# Side-chain changes in a nanobody against a DUF2812 protein from Mumia

The surface covered by the nanobody consisted mainly of a helix, its flanking loops and the C-terminal tail of the target, a DUF2812 domain-containing protein from Mumia. It combined exposed leucines with acidic side chains and a stretch of backbone open to hydrogen bonding. All structures were predicted, and every binding outcome was inferred from them rather than measured.

Target sequence, possibly one domain of the protein: MSATTRAYWFIPYRMRETQVIEEWFEAQAKQGWVAERLVWLSAIRLVLQRRDDRPTYRYAIDPRTYPDAEEDALLTSAGWEDIGPLAGKDVWRVPYEGERPDFLYAD

Starting nanobody: QLQLVESGGGLVQAGGSLRLSCTASGSTELIGWFRQGPGKEREFVAVINVRRGRTYYVDSVKGRFTISRDNAKNTLYLQMNSLKSEDTAVYYCAATGVGASGFPYWGKGTRVTVSS

Backbone model:
Amino acid sequence: MSATTRAYWFIPYRMRETQVIEEWFEAQAKQGWVAERLVWLSAIRLVLQRRDDRPTYRYAIDPRTYPDAEEDALLTSAGWEDIGPLAGKDVWRVPYEGERPDFLYAD
Amino acid sequence: QLQLVESGGGLVQAGGSLRLSCTASGSTELIGWFRQGPGKEREFVAVINVRRGRTYYVDSVKGRFTISRDNAKNTLYLQMNSLKSEDTAVYYCAATGVGASGFPYWGKGTRVTVSS
């Protein structure tokens, strides 16, 4: 019987190191363990779903204090999906091939 | 308040090129291009985050259009190559002024017609 979920307690790094968390999500997805949806509890107990297609995603933690709906529509029109919050910040993802996409608001 | 003035529209044959310009009267955070074709709703084309230099494009123009900015002139450009008839539209410059969000500032638009 194969596991369909995998859980992690306390995200490996503090939120001020967002690039490390983003790259960790991306590495997990390549191994078939995908962050599909996040909720407020995800910062304490993060649940990844099994995906046998092992997708290539870019994950980005949104640095905006006050996200705007018109600006969010630009992100979605460019293929990004808001998957929910992590420690009070929205997380976006986009599937890609080739060069890793930039997030509009990343430093 | 913030004013945006487009120029560079015109008639061009399919496969041709045009460069649109947009001069802003003040500082912007996001600035970009939208278009509205005949009988269609206005759609996003391209945007630049001025501070970070990040750019986004709608899929239908990727590889053909390039957005860029001249900081000294406070001018945004859209280089449109390999134009197609479906690119026919009124092109609008729009911006998120400093301290604002969304796109409250719009130019009057410049018309681009691509003939076959």

Residues were numbered sequentially along each chain, without an antibody numbering scheme. In the starting model, binder Leu30, Phe44, Val47, Tyr56 and Phe103 gathered around target Leu74 and Leu104. Binder Arg51, Arg52 and Arg54 formed salt bridges with the acidic tail, while binder residues 101 to 103 met target Asp68, Glu70 and Glu71. Each step was made on the running best, initially this design, and compared with it.

## Alanine 100 to glycine and serine 101 to alanine

Changing alanine 100 to glycine and serine 101 to alanine was predicted to impair binding severely. Binder Ser101 had rested against target Asp68, whereas Ala100 had no consistent partner. The variant could not be placed reliably on the target and was set aside. Either the missing hydroxyl or a more flexible loop could have been responsible.

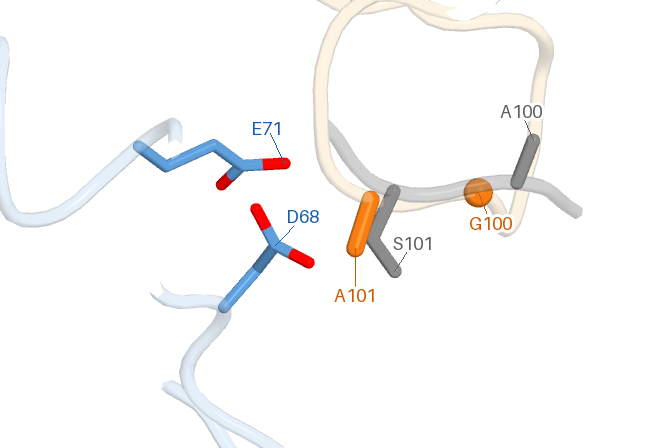
Serine 101 to alanine and alanine 100 to glycine, overlaid on the earlier pose near target Asp68 and Glu71, with old side chains gray, new ones orange and target residues blue. These views use one predicted model apiece and draw its polar contacts as dashes; the description keeps to bonds found in a majority of the models.

## Arginine 52 to isoleucine

The change of arginine 52 to isoleucine was predicted to improve binding, and it entered the running best. The arginine had lain against target Tyr105, hydrogen bonded to its backbone and formed a salt bridge with Asp107. Isoleucine gave up these polar interactions but packed along target Tyr105, Ala106 and Asp107, and binder Arg54 gained contact with Asp107. A compact, branched hydrocarbon apparently suited this part of the tail better than a long, flexible cation.

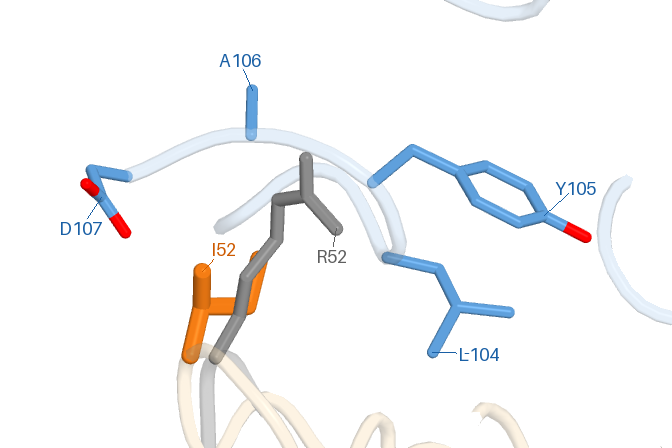
Arginine 52 to isoleucine beside target Leu104, Tyr105, Ala106 and Asp107.

## Tyrosine 56 to asparagine and alanine 100 to glycine

Together, tyrosine 56 to asparagine and alanine 100 to glycine were predicted to improve binding, and both were carried forward. Binder Tyr56 had touched target Leu75, Ala78, Trp80 and Leu104 and hydrogen bonded to Trp80 and the tail backbone. The smaller asparagine retained the Ala78 contact and the bond to Trp80, while binder Gly100, like the alanine, had no lasting contact.

Elsewhere, binder Phe44 reached target Ser77, binder Asn49 settled against target Leu104, and binder Ser101 hydrogen bonded to target Asp68. Removing the ring may have let the surfaces close together, although neither change could be credited alone.

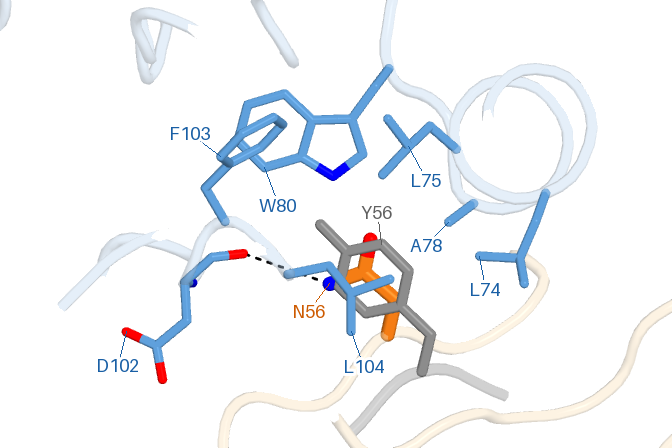
Tyrosine 56 to asparagine among target residues including Leu75, Ala78, Trp80 and Leu104.

## Leucine 30 to glycine and threonine 55 to serine

This step changed leucine 30 to glycine and threonine 55 to serine, and was predicted to impair binding greatly. Binder Leu30 had spanned target Glu71, Leu104 and Tyr105, while Thr55 only grazed Leu104. No dependable complex emerged, so neither change was kept. Loss of a hydrophobic bridge between helix and tail was a plausible cause, but was not tested separately.

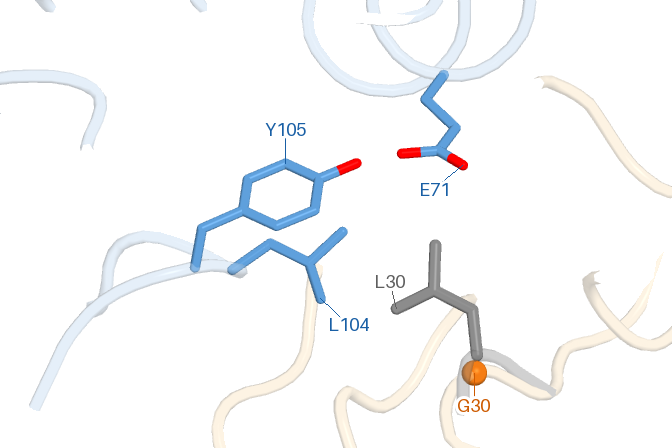
Leucine 30 to glycine on the earlier pose, with target Glu71, Leu104 and Tyr105.

## Threonine 55 to lysine and threonine 96 to histidine

A variant combining threonine 55 to lysine with threonine 96 to histidine was predicted to improve binding and became the running best. Before and after, binder position 55 only brushed target Leu104, as position 96 did target Glu71.

The differences lay elsewhere. Binder Arg51 gained a hydrogen bond to the backbone of target Ala106, and binder Leu30 lost contact with target Tyr105. Binder Arg54 exchanged a backbone bond at target Ala106 for one at target Phe103, lost its salt bridge with Asp102 and approached the similarly charged target Arg58. Added positive charge may have suited the acidic site, but these mixed shifts gave no clear explanation.

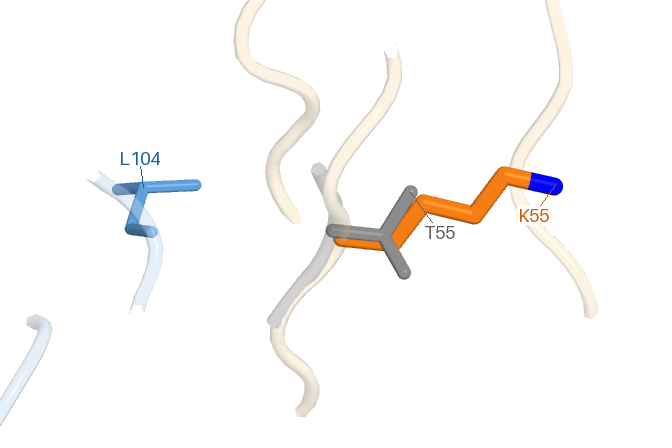
Threonine 55 to lysine near target Leu104.

## Arginine 54 to glutamate and serine 101 to aspartate

Changing arginine 54 to glutamate and serine 101 to aspartate was predicted to impair binding sharply, and the pair was dropped. Binder Arg54 had lain against target Asp102 and Leu104 and bonded to the backbone of target Phe103 and Tyr105; binder Ser101 adjoined target Asp68. The variant had no reliable placement, possibly because each new carboxylate would have faced a target aspartate.

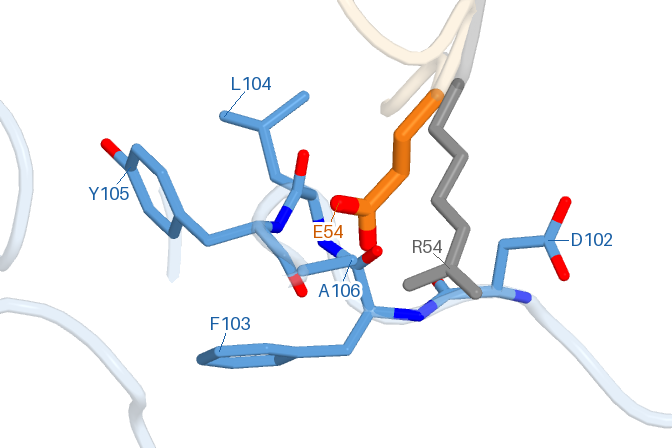
Arginine 54 to glutamate on the earlier pose, beside target Asp102 through Ala106.

## Arginine 54 to glutamate

On its own, arginine 54 to glutamate was also predicted to impair binding severely and was not retained. The model again gave no convincing complex, so this change was sufficient without the aspartate. Glutamate could not donate the hydrogen bonds that arginine had offered the tail backbone, and it was probably repelled by target Asp102.

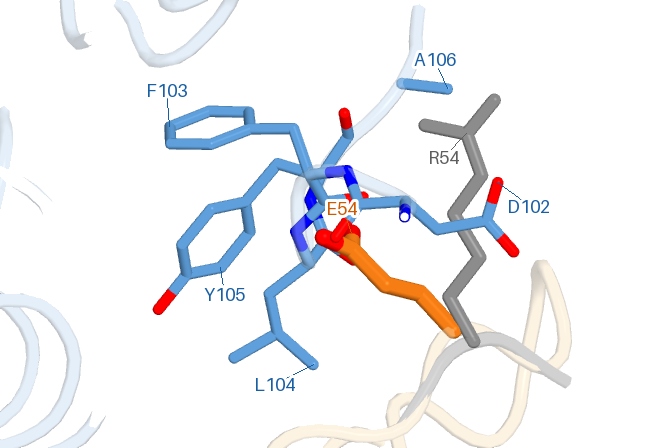
The single change of arginine 54 to glutamate, overlaid near target Asp102 through Ala106.

## Arginine 51 to aspartate and glycine 102 to glutamate

The pairing of arginine 51 to aspartate with glycine 102 to glutamate was predicted to impair binding greatly. Binder Arg51 had bonded to the backbone of target Ala106, and the backbone of binder Gly102 to target Glu71. The variant's position was uncertain, and it was discarded. Both changes brought negative charge toward acidic regions, so either could have contributed.

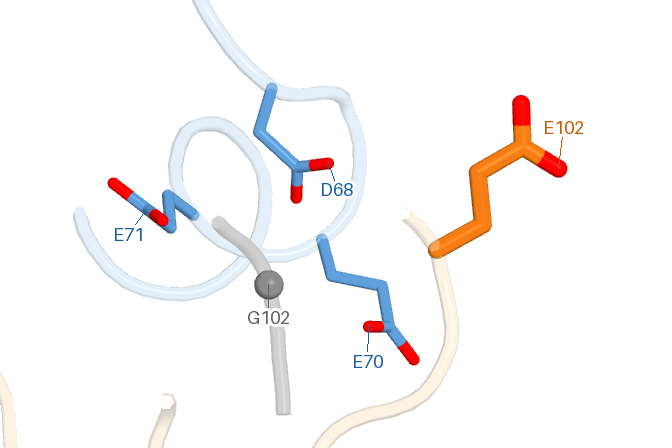
Glycine 102 to glutamate on the earlier pose, with target Asp68, Glu70 and Glu71.

## Valine 47 to tryptophan and arginine 51 to tyrosine

Two aromatic changes, valine 47 to tryptophan and arginine 51 to tyrosine, were predicted to impair binding heavily and were not adopted. Binder Val47 had touched both target Leu74 and Leu104. No trustworthy arrangement remained. Tryptophan may have overfilled that space, or tyrosine may have forfeited the arginine's bond to target Ala106.

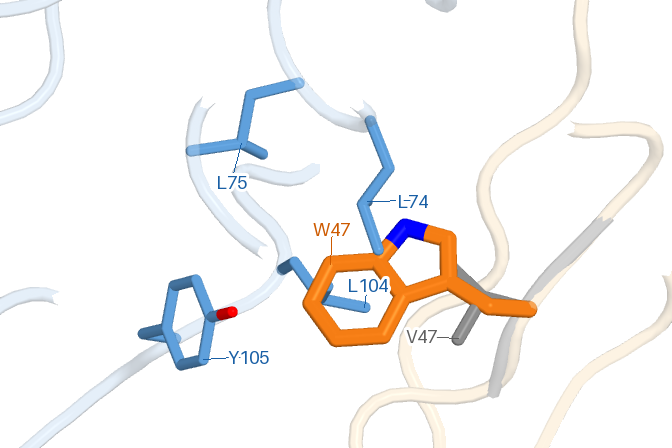
Valine 47 to tryptophan, overlaid among target Leu74, Leu75, Leu104 and Tyr105.

## Isoleucine 52 to phenylalanine

Changing isoleucine 52 to phenylalanine was predicted to impair binding severely, so isoleucine stayed. It had fitted against target Tyr105 and Ala106, whereas the phenylalanine variant found no secure position. Since isoleucine had also outperformed arginine, size and shape seemed to matter here beyond hydrophobicity alone.

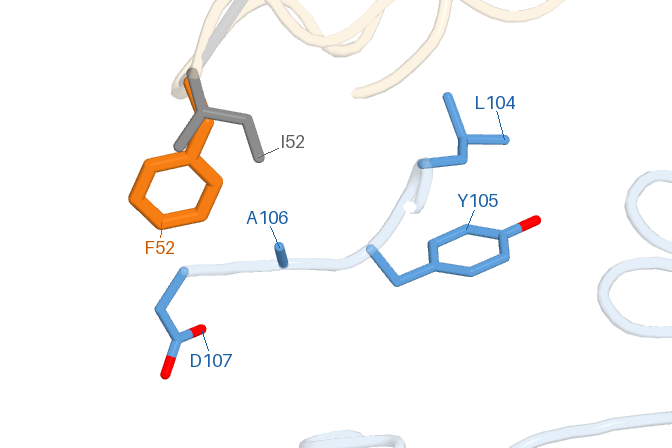
Isoleucine 52 to phenylalanine alongside target Leu104 through Asp107.

## Isoleucine 48 to leucine

The change of isoleucine 48 to leucine was predicted to impair binding greatly and was rejected. Isoleucine had only skimmed target Leu104, and leucine made no persistent contact. Binder Leu30, Asn49 and Arg51 lost interactions with target Glu71, Leu104 and Ala106, respectively, while binder Phe44 gained contact with target Ala78 and binder Gly102 a backbone bond to target Glu70. Such scattered effects suggested that Ile48 helped position the binding surface from within the nanobody.

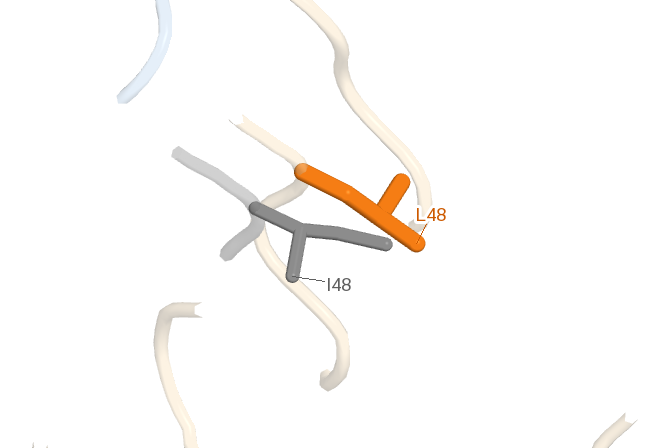
Isoleucine 48 to leucine, with no target residue near enough to draw.

## Valine 47 to alanine and glycine 102 to leucine

Made together, valine 47 to alanine and glycine 102 to leucine were predicted to impair binding sharply. The complex could not be modelled with confidence, and the running best stood. Alanine may have left a gap beside target Leu74 and Leu104, or the new leucine may have disturbed the backbone bond to target Glu71.

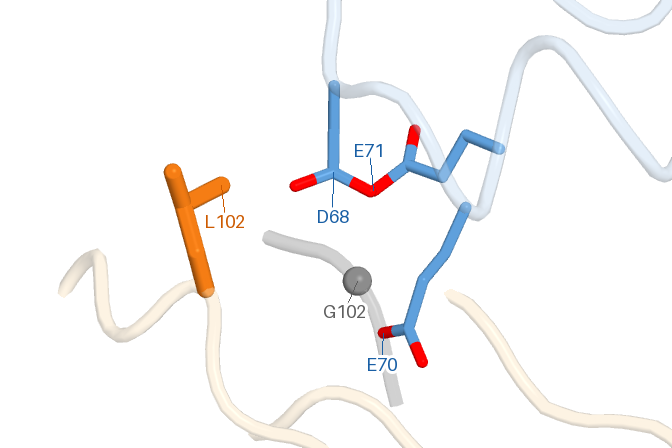
Glycine 102 to leucine, overlaid near target Asp68, Glu70 and Glu71.

## Serine 101 to isoleucine

This step changed serine 101 to isoleucine, which was predicted to impair binding severely. The serine's contact with target Asp68 gave way to an unresolved interface, and the change was dropped. A bulky nonpolar group was probably a poor neighbour for a carboxylate that a small hydroxyl could approach readily.

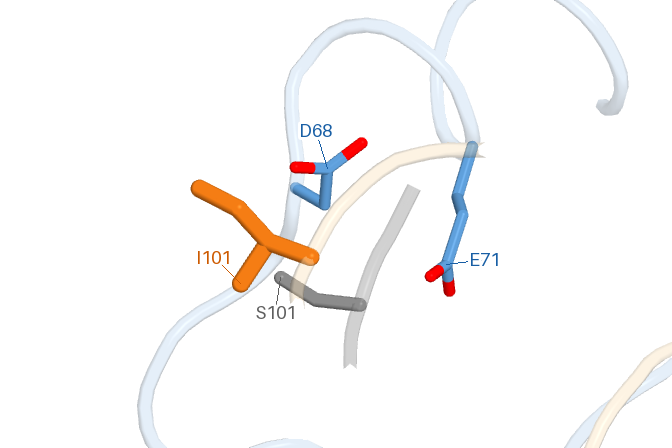
Serine 101 to isoleucine on the earlier pose, beside target Asp68 and Glu71.

## Glycine 102 to lysine

Changing glycine 102 to lysine was predicted to impair binding greatly, and glycine was kept. Its backbone had bonded to target Glu71, but the lysine variant had no well-defined binding mode despite a charge complementary to the site. The close approach may have required glycine's small size or its unusual backbone freedom.

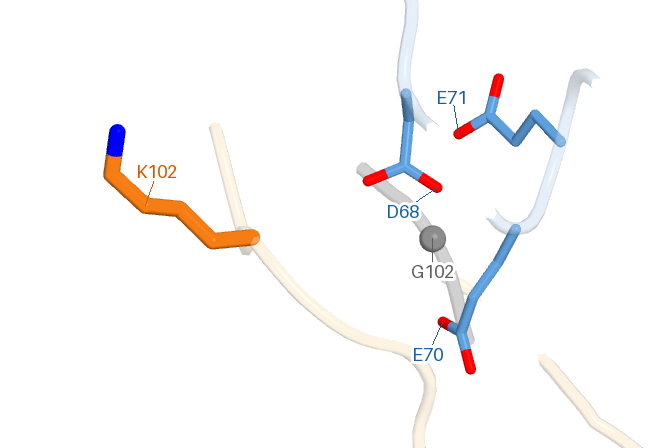
Glycine 102 to lysine, overlaid beside target Asp68, Glu70 and Glu71.

## Isoleucine 48 to lysine

Isoleucine 48 to lysine was predicted to impair binding heavily and went no further. The isoleucine's marginal contact with target Leu104 did not explain why the variant lacked a reliable placement. As with leucine, disturbed packing inside the nanobody seemed likelier, here perhaps compounded by a buried charge.

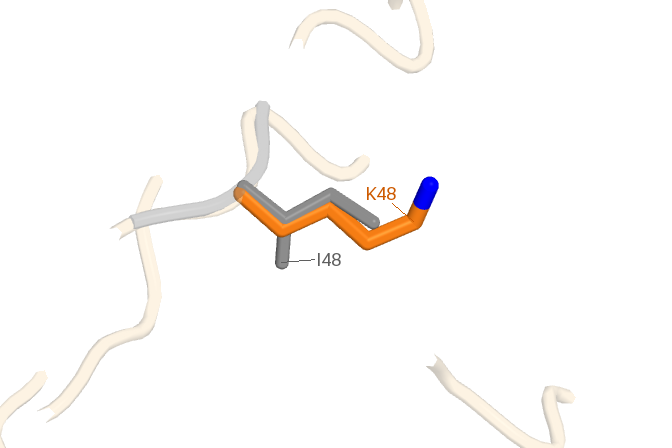
Isoleucine 48 to lysine on the earlier pose, with no target residue close enough to show.

## Serine 101 to alanine

As a single change, serine 101 to alanine was predicted to impair binding severely, so serine remained. Removing only the hydroxyl beside target Asp68 left no credible complex. Because both alanine and isoleucine fared poorly, the position appeared to need serine's polar group. Its loss could also have accounted for the first step.

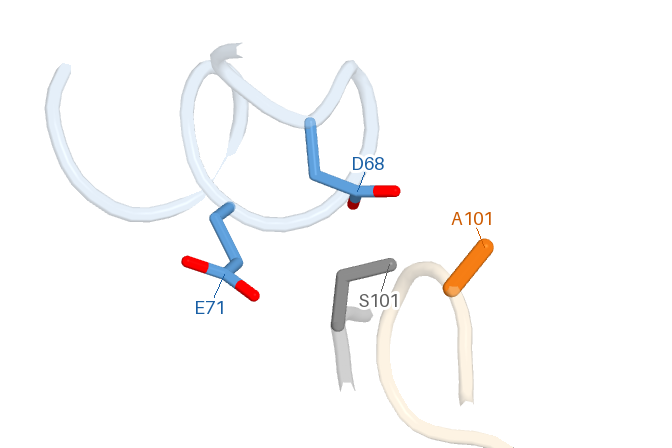
Serine 101 to alanine, overlaid near target Asp68 and Glu71.

## Histidine 96 to lysine

The change of histidine 96 to lysine was predicted to leave binding essentially unchanged, and the running best kept histidine. Where histidine had scarcely reached target Glu71, lysine lay against it and formed a salt bridge. Binder Leu30 also regained target Tyr105, and binder Phe103 packed against target Glu70. The cost of desolvating and ordering the lysine may have offset these gains.

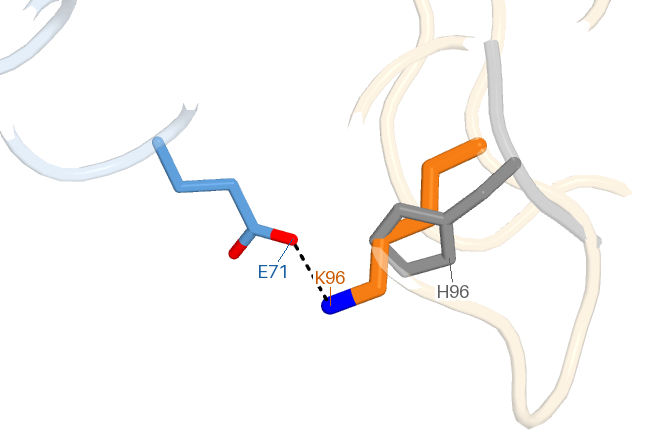
Histidine 96 to lysine beside target Glu71.

## Glycine 102 to arginine and phenylalanine 103 to valine

Combining glycine 102 to arginine with phenylalanine 103 to valine was predicted to impair binding greatly, and neither was retained. The two binder residues had made backbone bonds to target Glu71 and Glu70, respectively, with the phenyl ring against target Leu74. The variant could not be positioned reliably, perhaps through crowding at position 102, reduced packing at 103, or both.

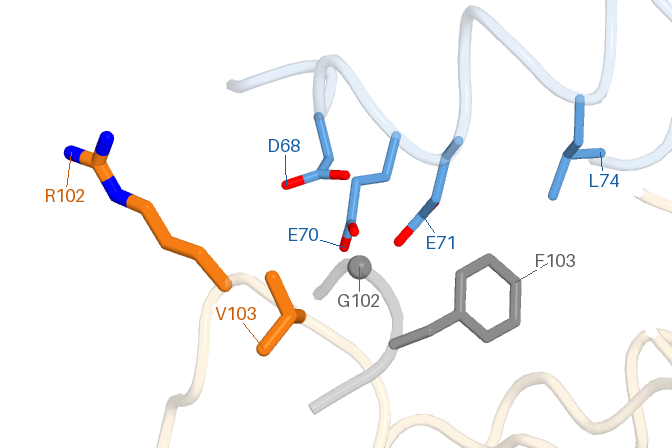
Glycine 102 to arginine and phenylalanine 103 to valine, overlaid near target Asp68, Glu70, Glu71 and Leu74.

## Arginine 54 to glutamine and serine 101 to arginine

Changing arginine 54 to glutamine and serine 101 to arginine was predicted to impair binding sharply, leaving the running best unaltered. No dependable interface was obtained. Glutamine may have fallen short of the target's tail backbone, while arginine may have been too large for the serine's place beside target Asp68.

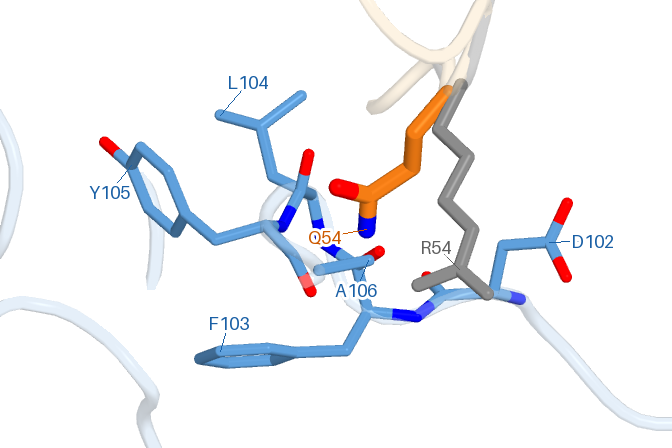
Arginine 54 to glutamine on the earlier pose, with target Asp102 through Ala106.

## The best design and the preferences of the target

The best design overall had this sequence: QLQLVESGGGLVQAGGSLRLSCTASGSTELIGWFRQGPGKEREFVAVINVRIGRKNYVDSVKGRFTISRDNAKNTLYLQMNSLKSEDTAVYYCAAHGVGGSGFPYWGKGTRVTVSS

It carried arginine 52 to isoleucine, threonine 55 to lysine, tyrosine 56 to asparagine, threonine 96 to histidine and alanine 100 to glycine. Together these were predicted to improve binding greatly over the start, with a confidently modelled interface.

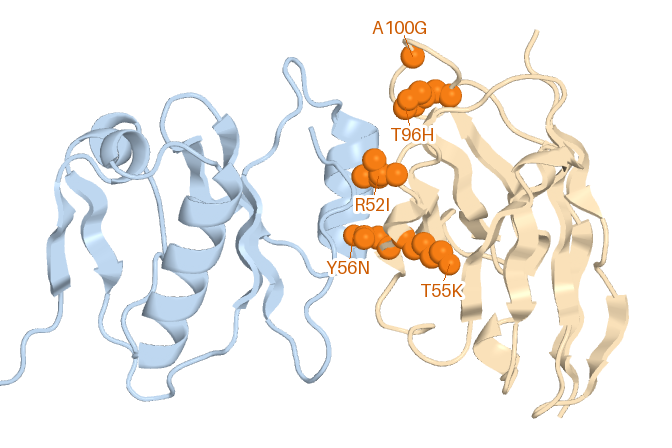
The final complex, with the target pale blue, the binder pale orange and side chains that differ from the start as orange spheres.

The predictions favored hydrophobic cover for target Leu74 and Leu104, supplied by binder Leu30, Phe44, Val47 and Phe103, although none of these was varied alone. Along the target's tail, they favored a compact, branched side chain at binder position 52 and hydrogen-bond donors to the backbone from Asn49, Arg51 and Arg54. Binder Asn56 bonded to target Trp80, with binder Val58 and Lys62 meeting target Ser77 and Ala78 nearby. At the acidic start of the helix, the preferred binder residues were a small, polar Ser101 and Gly102 with no side chain, while Ile48 appeared to give indirect support.

The changes to avoid in the binder, on these predictions, were an acid at position 54, phenylalanine at 52, and replacement of Ile48, Ser101 or Gly102. Shrinking Leu30, resizing Val47 and replacing Arg51 or Phe103 were suspect from paired changes only. Although the site was acidic, added positive charge did not reliably improve predicted binding, and close fit and backbone hydrogen bonding seemed to matter more than salt bridges.